# Fitting a helical minibinder to a transposase zinc-ribbon protein

A site that mixes greasy and charged side chains poses two problems at once: a binder must cover the nonpolar surface snugly while leaving each nearby charge either a partner or access to water. The target here, a transposase zinc-ribbon domain-containing protein from Bacillales, presents such a site to a three-helix binder of 64 residues. All structures and outcomes below are computed, so experiments might tell a different story.

Target sequence: MEVSTGTELQPFTSRYNSEQTCMEALIAMKWPSGFVCPRCAHTRCSRLTSRHIPLFECGKCKHQTSPLVGTIFEGTHLPLLKWFKALELFLLEGGISALRLSKVIRVTYKTAWLMLHKIRHAVGEFDARELLCGDVKVNSDVYGRNPSRCQFSHPYASAVVAGCTVTESGEPEQVKIRLVPHKRGNEKRANRHDLTAFINGHVDVRTSALQLT

Starting binder: MSRLIRRARERLDSGNPRAVPSRVRKLRERYKVYLERLEAGEDDPELVELLEDIFEDLLALLFR

Backbone model:
Amino acid sequence: MEVSTGTELQPFTSRYNSEQTCMEALIAMKWPSGFVCPRCAHTRCSRLTSRHIPLFECGKCKHQTSPLVGTIFEGTHLPLLKWFKALELFLLEGGISALRLSKVIRVTYKTAWLMLHKIRHAVGEFDARELLCGDVKVNSDVYGRNPSRCQFSHPYASAVVAGCTVTESGEPEQVKIRLVPHKRGNEKRANRHDLTAFINGHVDVRTSALQLT
Amino acid sequence: MSRLIRRARERLDSGNPRAVPSRVRKLRERYKVYLERLEAGEDDPELVELLEDIFEDLLALLFR
């Protein structure tokens, strides 16, 4: 059980069928027009391939870097084949559970859980930087989180602000929801300052038709 | 707008294990369509290329 065959990790495609093909895909993603030194922008390099992860040495300033720096793969001890398989399964409708992932790629449950967490976090960070643009509606609500008492007690509730872009048919397209930090006194709802903070942080006000309710 | 807020709540942010950004949800919807055709027995190399393109779109999000 400690050794898996390479064929067990094959995706539906032969394009990503080895550690080398996975690494070349990441190189192409990082440098689509060829190597660019992150220190000095020089475009010539030496590729040092003596280990698992190739290093690229700038021909001018001799800075050494790898395609994995700044990615979720930086410092990983897991084969890229397992990462690519996890990403493939992440695309399934509803995603994949950590338990099922752990069985498919033969890692511990904790490892599978952490892989999925890193993937979700990375795609969430991208979304956090992408502002809502176009026809944007913003509203607030109160959302229960953690009922710690029996039914005669009000569960803890959190104030949230939600914004979305709307298509021409009225369907929400891009959605953001954020908790409002620490309400004071008897305030349970987002106030005008909370809505303004959401708009300033998540909506491109210069290019959007904004609708508040 | 309460309907939009309810739909928005159903799409949880990155703190929920099942919540994903809209861009990822759209990738999954496209992926499902092509994957179902492939599983139904369509032997079209273009279907595999479309699935690969969606996978590469996801991978690109991790580099940006």

## 1. Arg28Phe/Tyr31Phe/Leu58Tyr

All three original binder residues touch target Leu91. Arg28 also hydrogen-bonds to the backbone of target Phe90, Tyr31 meets target Leu92, and Leu58 meets target Leu87. With these edits, the modelled complex seems far more loosely bound than the start.

No reliable pose emerges, so the new contacts are unknown and no single edit can be blamed. The starting design stays.

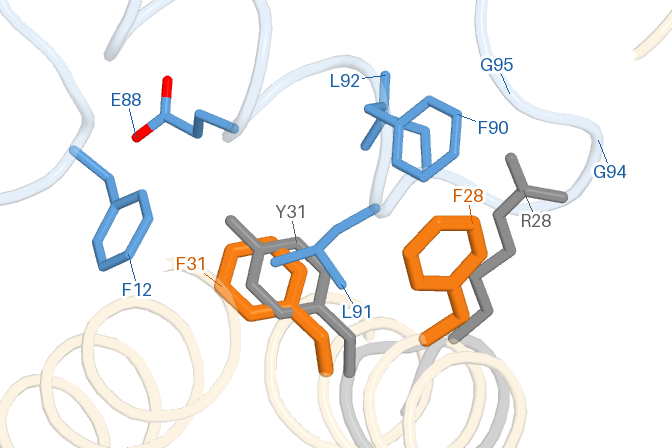
Arg28Phe and Tyr31Phe are laid onto the earlier pose near target Phe90, Leu91 and Leu92, with old side chains gray, new ones orange and target residues blue. Only one of the repeated predictions is pictured each time, with dashes for its possible hydrogen bonds; the description keeps to bonds found in a majority of the models.

## 2. Leu58Phe

Binder Leu58, in helix 3, rests against target Leu87 and Leu91. The prediction flags Leu58Phe as probably tighter than the start.

The ring keeps both contacts and also reaches target Phe90 and Val123, suggesting that it fills a nonpolar hollow more fully than leucine. Phe58 is carried forward.

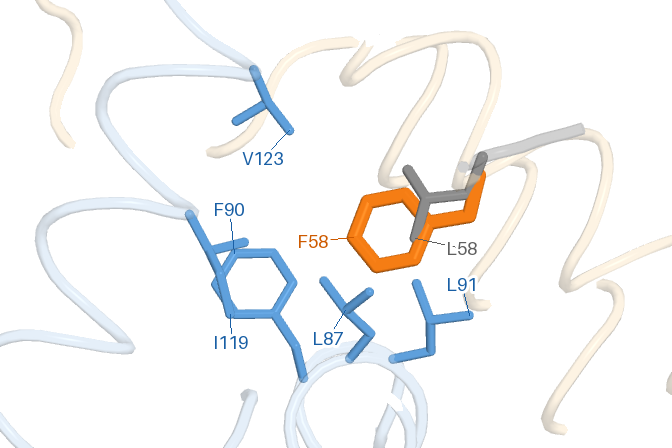
Leu58Phe is shown among target Leu87, Phe90, Leu91, Ile119 and Val123.

## 3. Arg28Met

Binder Arg28, in helix 2, now hydrogen-bonds to the target backbone at Phe90 and Leu92 while leaning on Leu91. Applied to the best design so far, Arg28Met strongly disfavors predicted binding.

Methionine touches target Leu91 and Gly94 but cannot donate those hydrogen bonds, and binder Lys32 loses its salt bridge to target Glu93. In this background, the new packing apparently fails to repay the polar losses. The edit is set aside.

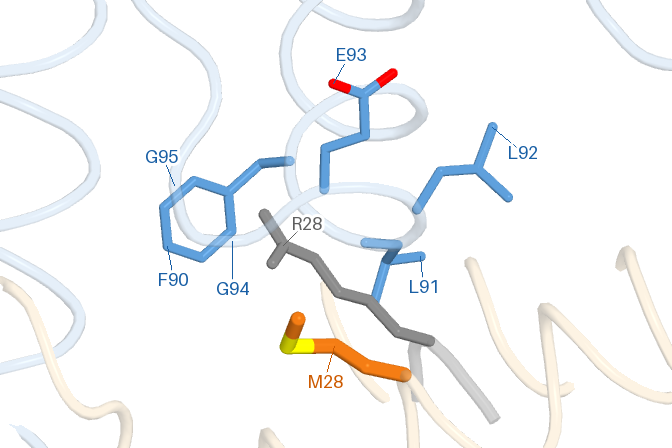
Arg28Met is shown beside the target stretch from Phe90 to Gly95.

## 4. Leu27Gln

Binder Leu27, in helix 2, only grazes target Leu91. The computed verdict on Leu27Gln is detrimental.

Glutamine grazes the same residue, while elsewhere binder Arg7 loses its salt bridge to target Glu171. The local contact explains little, though a polar amide may disturb the binder's own packing. Leu27 stays.

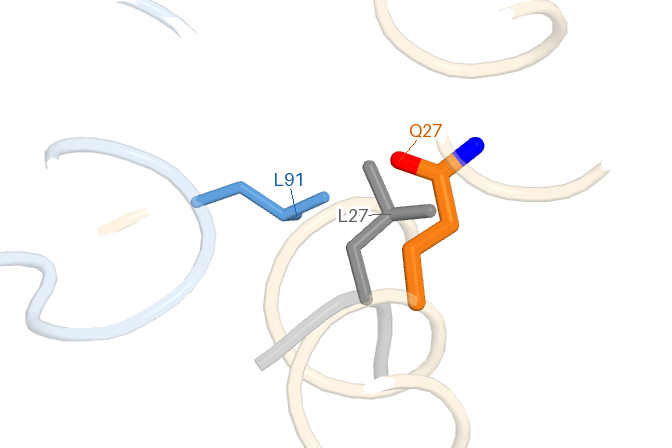
Leu27Gln is shown next to target Leu91.

## 5. Arg23Lys/Arg28Met/Phe55Leu

In helix 2, binder Arg23 touches target Phe126 and pairs with Glu130, while binder Arg28 holds the target backbone. In helix 3, binder Phe55 contacts target Phe12, Tyr16, Phe84 and Leu87. Against the target, this variant is predicted to perform better than the best design so far.

Lys23 preserves arginine's contacts, Met28 lies against target Leu91, and Leu55 trades target Phe84 for Glu88. Binder Asp53 gains a salt bridge to target Arg15. Since Arg28Met alone fares badly, its companions probably offset or alter its effect, but their shares cannot be separated. All three edits are carried forward.

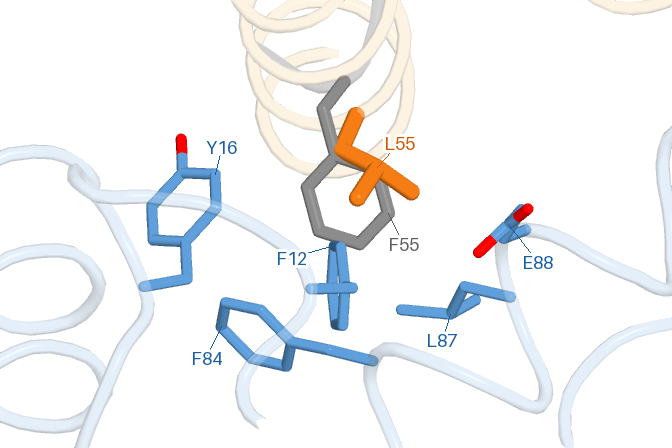
Phe55Leu is shown with target Phe12, Tyr16, Phe84, Leu87 and Glu88.

## 6. Arg9Lys/Phe58Met/Phe63Tyr

Binder Arg9, in helix 1, pairs with target Asp141 and touches Tyr143. Binder Phe58 occupies its hollow, and Phe63, at the end of helix 3, nestles among target Leu26, Met29, Lys30, Thr71 and Phe73. In the model, these edits appear to compromise binding severely.

The variant cannot be placed with confidence. Losing the ring at 58 or burying a hydroxyl at 63 could be costly, but neither is tested alone. None of the edits is kept.

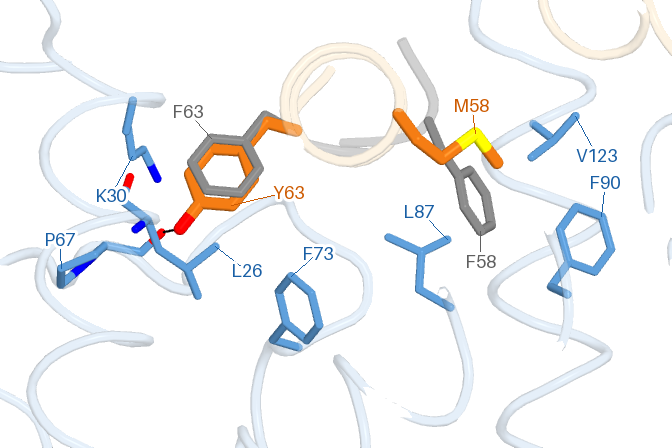
Phe63Tyr and Phe58Met are shown with target Leu26, Lys30, Phe73, Leu87, Phe90 and Val123.

## 7. Leu59Ile

Binder Leu59, in helix 3, contacts target Leu26, Met29, Phe73, Phe84 and Leu87. With Leu59Ile, the modelled complex seems about as tightly bound.

Isoleucine retains target Met29, Phe84 and Leu87 but gives up the others. This patch seems to tolerate different branching in a nonpolar side chain of the same size. Leu59 stays.

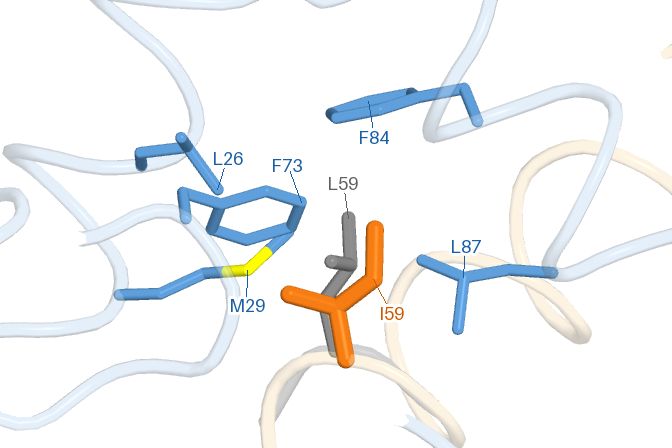
Leu59Ile is shown among target Leu26, Met29, Phe73, Phe84 and Leu87.

## 8. Leu27Tyr

In the best design so far, binder Leu27 sits against target Leu91. The prediction flags Leu27Tyr as probably much looser.

Tyrosine only brushes that leucine, and the salt bridge from binder Lys32 to target Glu93 disappears. Together with the glutamine result, this suggests that the position suits a nonpolar side chain of moderate size. The edit is dropped.

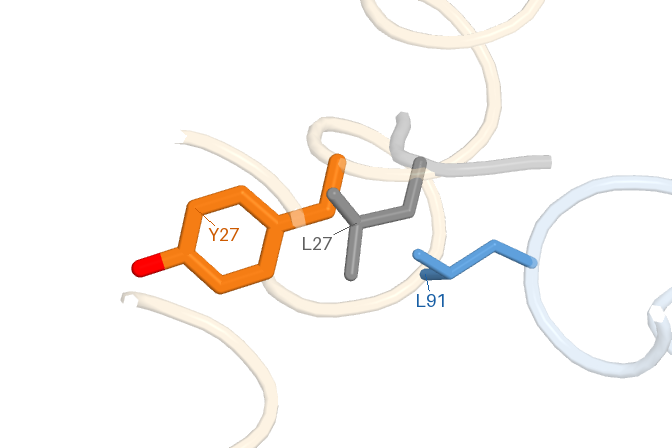
Leu27Tyr is shown beside target Leu91.

## 9. Met28Tyr/Val48Leu/Glu56Val

Binder Met28 touches target Leu91. In helix 3, binder Val48 meets target Thr13, and binder Glu56 pairs with target Arg15 while touching Met29. Applied to the best design so far, the trio is expected to disfavor binding heavily.

There is no trustworthy pose to inspect. Valine cannot keep glutamate's salt bridge, but added bulk at the other positions may also matter. The edits are discarded.

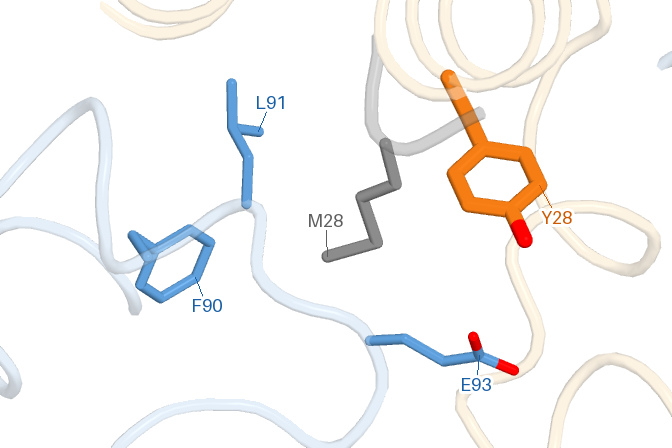
Met28Tyr is laid onto the earlier pose near target Phe90, Leu91 and Glu93.

## 10. Pro17Gly

Binder Pro17 lies in a loop and has no lasting contact with the target. The computed verdict on Pro17Gly is inconsequential.

Glycine just skims target Tyr143 and Leu179. Extra backbone freedom seems to matter little at this peripheral spot, and Pro17 stays.

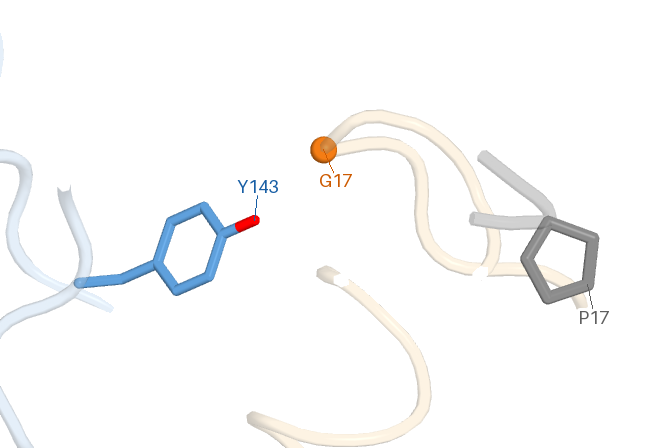
Pro17Gly is shown near target Tyr143, with the old binder laid onto the new pose.

## 11. Phe58Trp

Binder Phe58 contacts target Leu87, Phe90, Leu91 and Val123. Against the target, the Phe58Trp variant is predicted to perform on par with the best design so far.

Tryptophan keeps those partners, reaches target Ile119 and hydrogen-bonds to the backbone of target Leu87. Meanwhile, binder Val48 loses its contact with target Thr13, and binder Glu52 its hydrogen bond there. The gains and losses may cancel, and Phe58 stays.

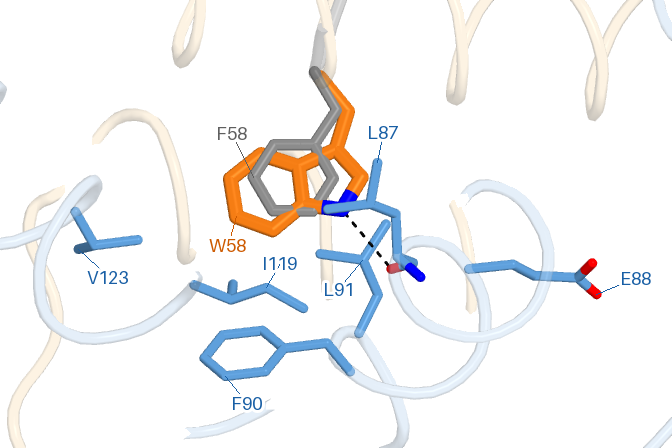
Phe58Trp is shown among target Leu87, Phe90, Leu91, Ile119 and Val123.

## 12. Arg7Tyr/Arg9Lys/Phe58Tyr

In helix 1, binder Arg7 pairs with target Glu171 and touches Pro172, while binder Arg9 pairs with target Asp141. Binder Phe58 fills its nonpolar hollow. In the model, the combination appears to compromise binding greatly.

The binder shifts on the target. Tyr7 meets target Val175 but forfeits the salt bridge, Lys9 still pairs with target Asp141, and Tyr58 hydrogen-bonds to the backbone of target Leu87 while leaving Phe90 and Val123. The lost charge or the displaced ring could be responsible. No edit is kept.

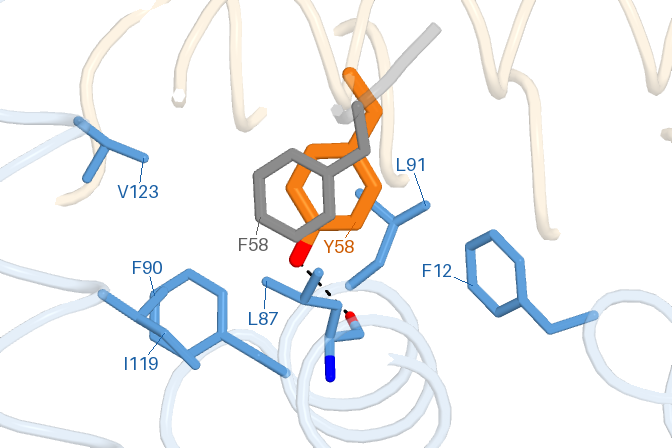
Phe58Tyr is shown with target Phe12, Leu87, Phe90, Leu91 and Val123.

## 13. Leu62Val

Binder Leu62, late in helix 3, touches target Ala122 and Val123. With Leu62Val, the modelled complex seems just about as tightly bound.

The shorter valine reaches only Ala122, suggesting that the other contact contributes little here. Leu62 stays.

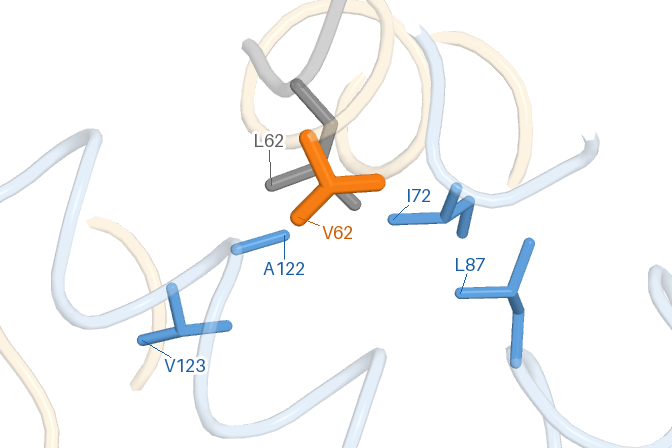
Leu62Val is shown near target Ile72, Leu87, Ala122 and Val123.

## 14. Glu56Gly

Binder Glu56 forms a salt bridge with target Arg15 and lies against Met29. The prediction flags Glu56Gly as probably far looser than the best design so far.

Glycine loses the bridge and scarcely reaches Met29, while binder Glu52 loses its hydrogen bond to the backbone of target Arg15. Both the missing charge and glycine's tendency to destabilize helices are plausible causes. Glu56 stays.

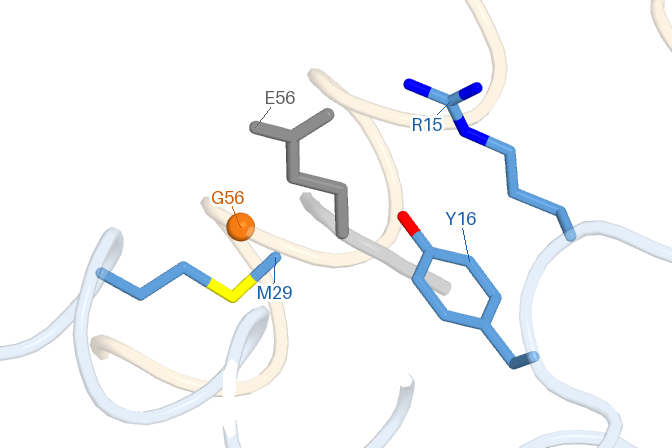
Glu56Gly is shown with target Arg15, Tyr16 and Met29.

## 15. Glu29Arg

Binder Glu29, in helix 2, makes no sustained contact with the target. Applied to the best design so far, Glu29Arg is predicted to be binding-neutral.

Arginine finds no steady partner either, which probably explains why reversing the charge matters so little. Glu29 stays.

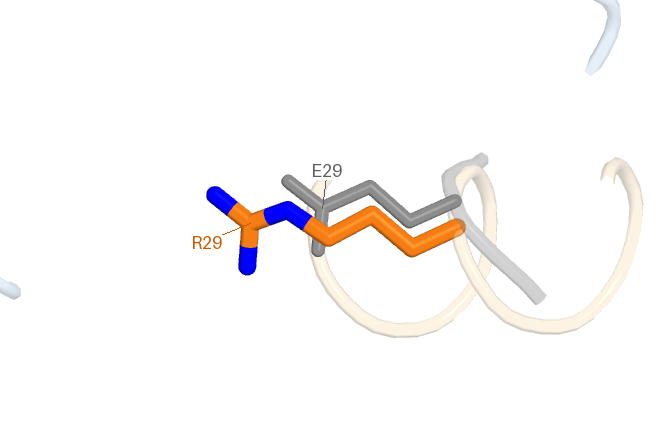
Glu29Arg is shown with no target residue close enough to draw.

## What this target wants

The best design overall is design 5, which carries Arg23Lys/Arg28Met/Phe55Leu/Leu58Phe. Its modelled interface is confident, and it is predicted to bind far better than the start.

Final binder: MSRLIRRARERLDSGNPRAVPSKVRKLMERYKVYLERLEAGEDDPELVELLEDILEDFLALLFR

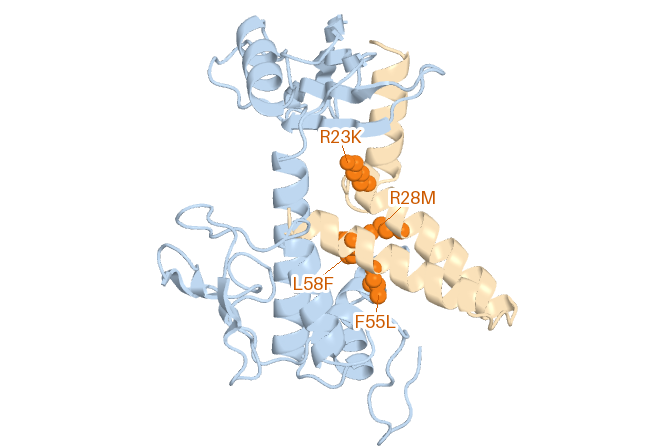
The final complex is shown with the target pale blue, the binder pale orange and the side chains that differ from the start as orange spheres.

The predictions favor a nonpolar face on helix 3, built from binder Leu55, Phe58, Leu59, Leu62 and Phe63. The clearest preference is for an aromatic ring at 58 that reaches target Phe90 and Val123: phenylalanine beats leucine, and tryptophan does about as well. Isoleucine at 59 and valine at 62 are tolerated. On helix 2, leucine is favored at 27, while Lys23 and Met28 are supported only as a set with Leu55.

Charge pairs surround this face. Binder Glu52, Asp53 and Glu56 gather at target Arg15, and binder Arg7, Arg9, Lys23, Lys26 and Lys32 meet target Glu171, Asp141, Glu130, Glu173 and Glu93, respectively. Of these, only Glu56 is tested alone, and the predictions favor keeping it.

They argue against glycine at 56, glutamine or tyrosine at 27, and Arg28Met by itself. Tyrosine or methionine at 58, tyrosine at 63 and aromatic rings at 28 also call for caution, although they appear only in combinations and their individual effects remain unknown.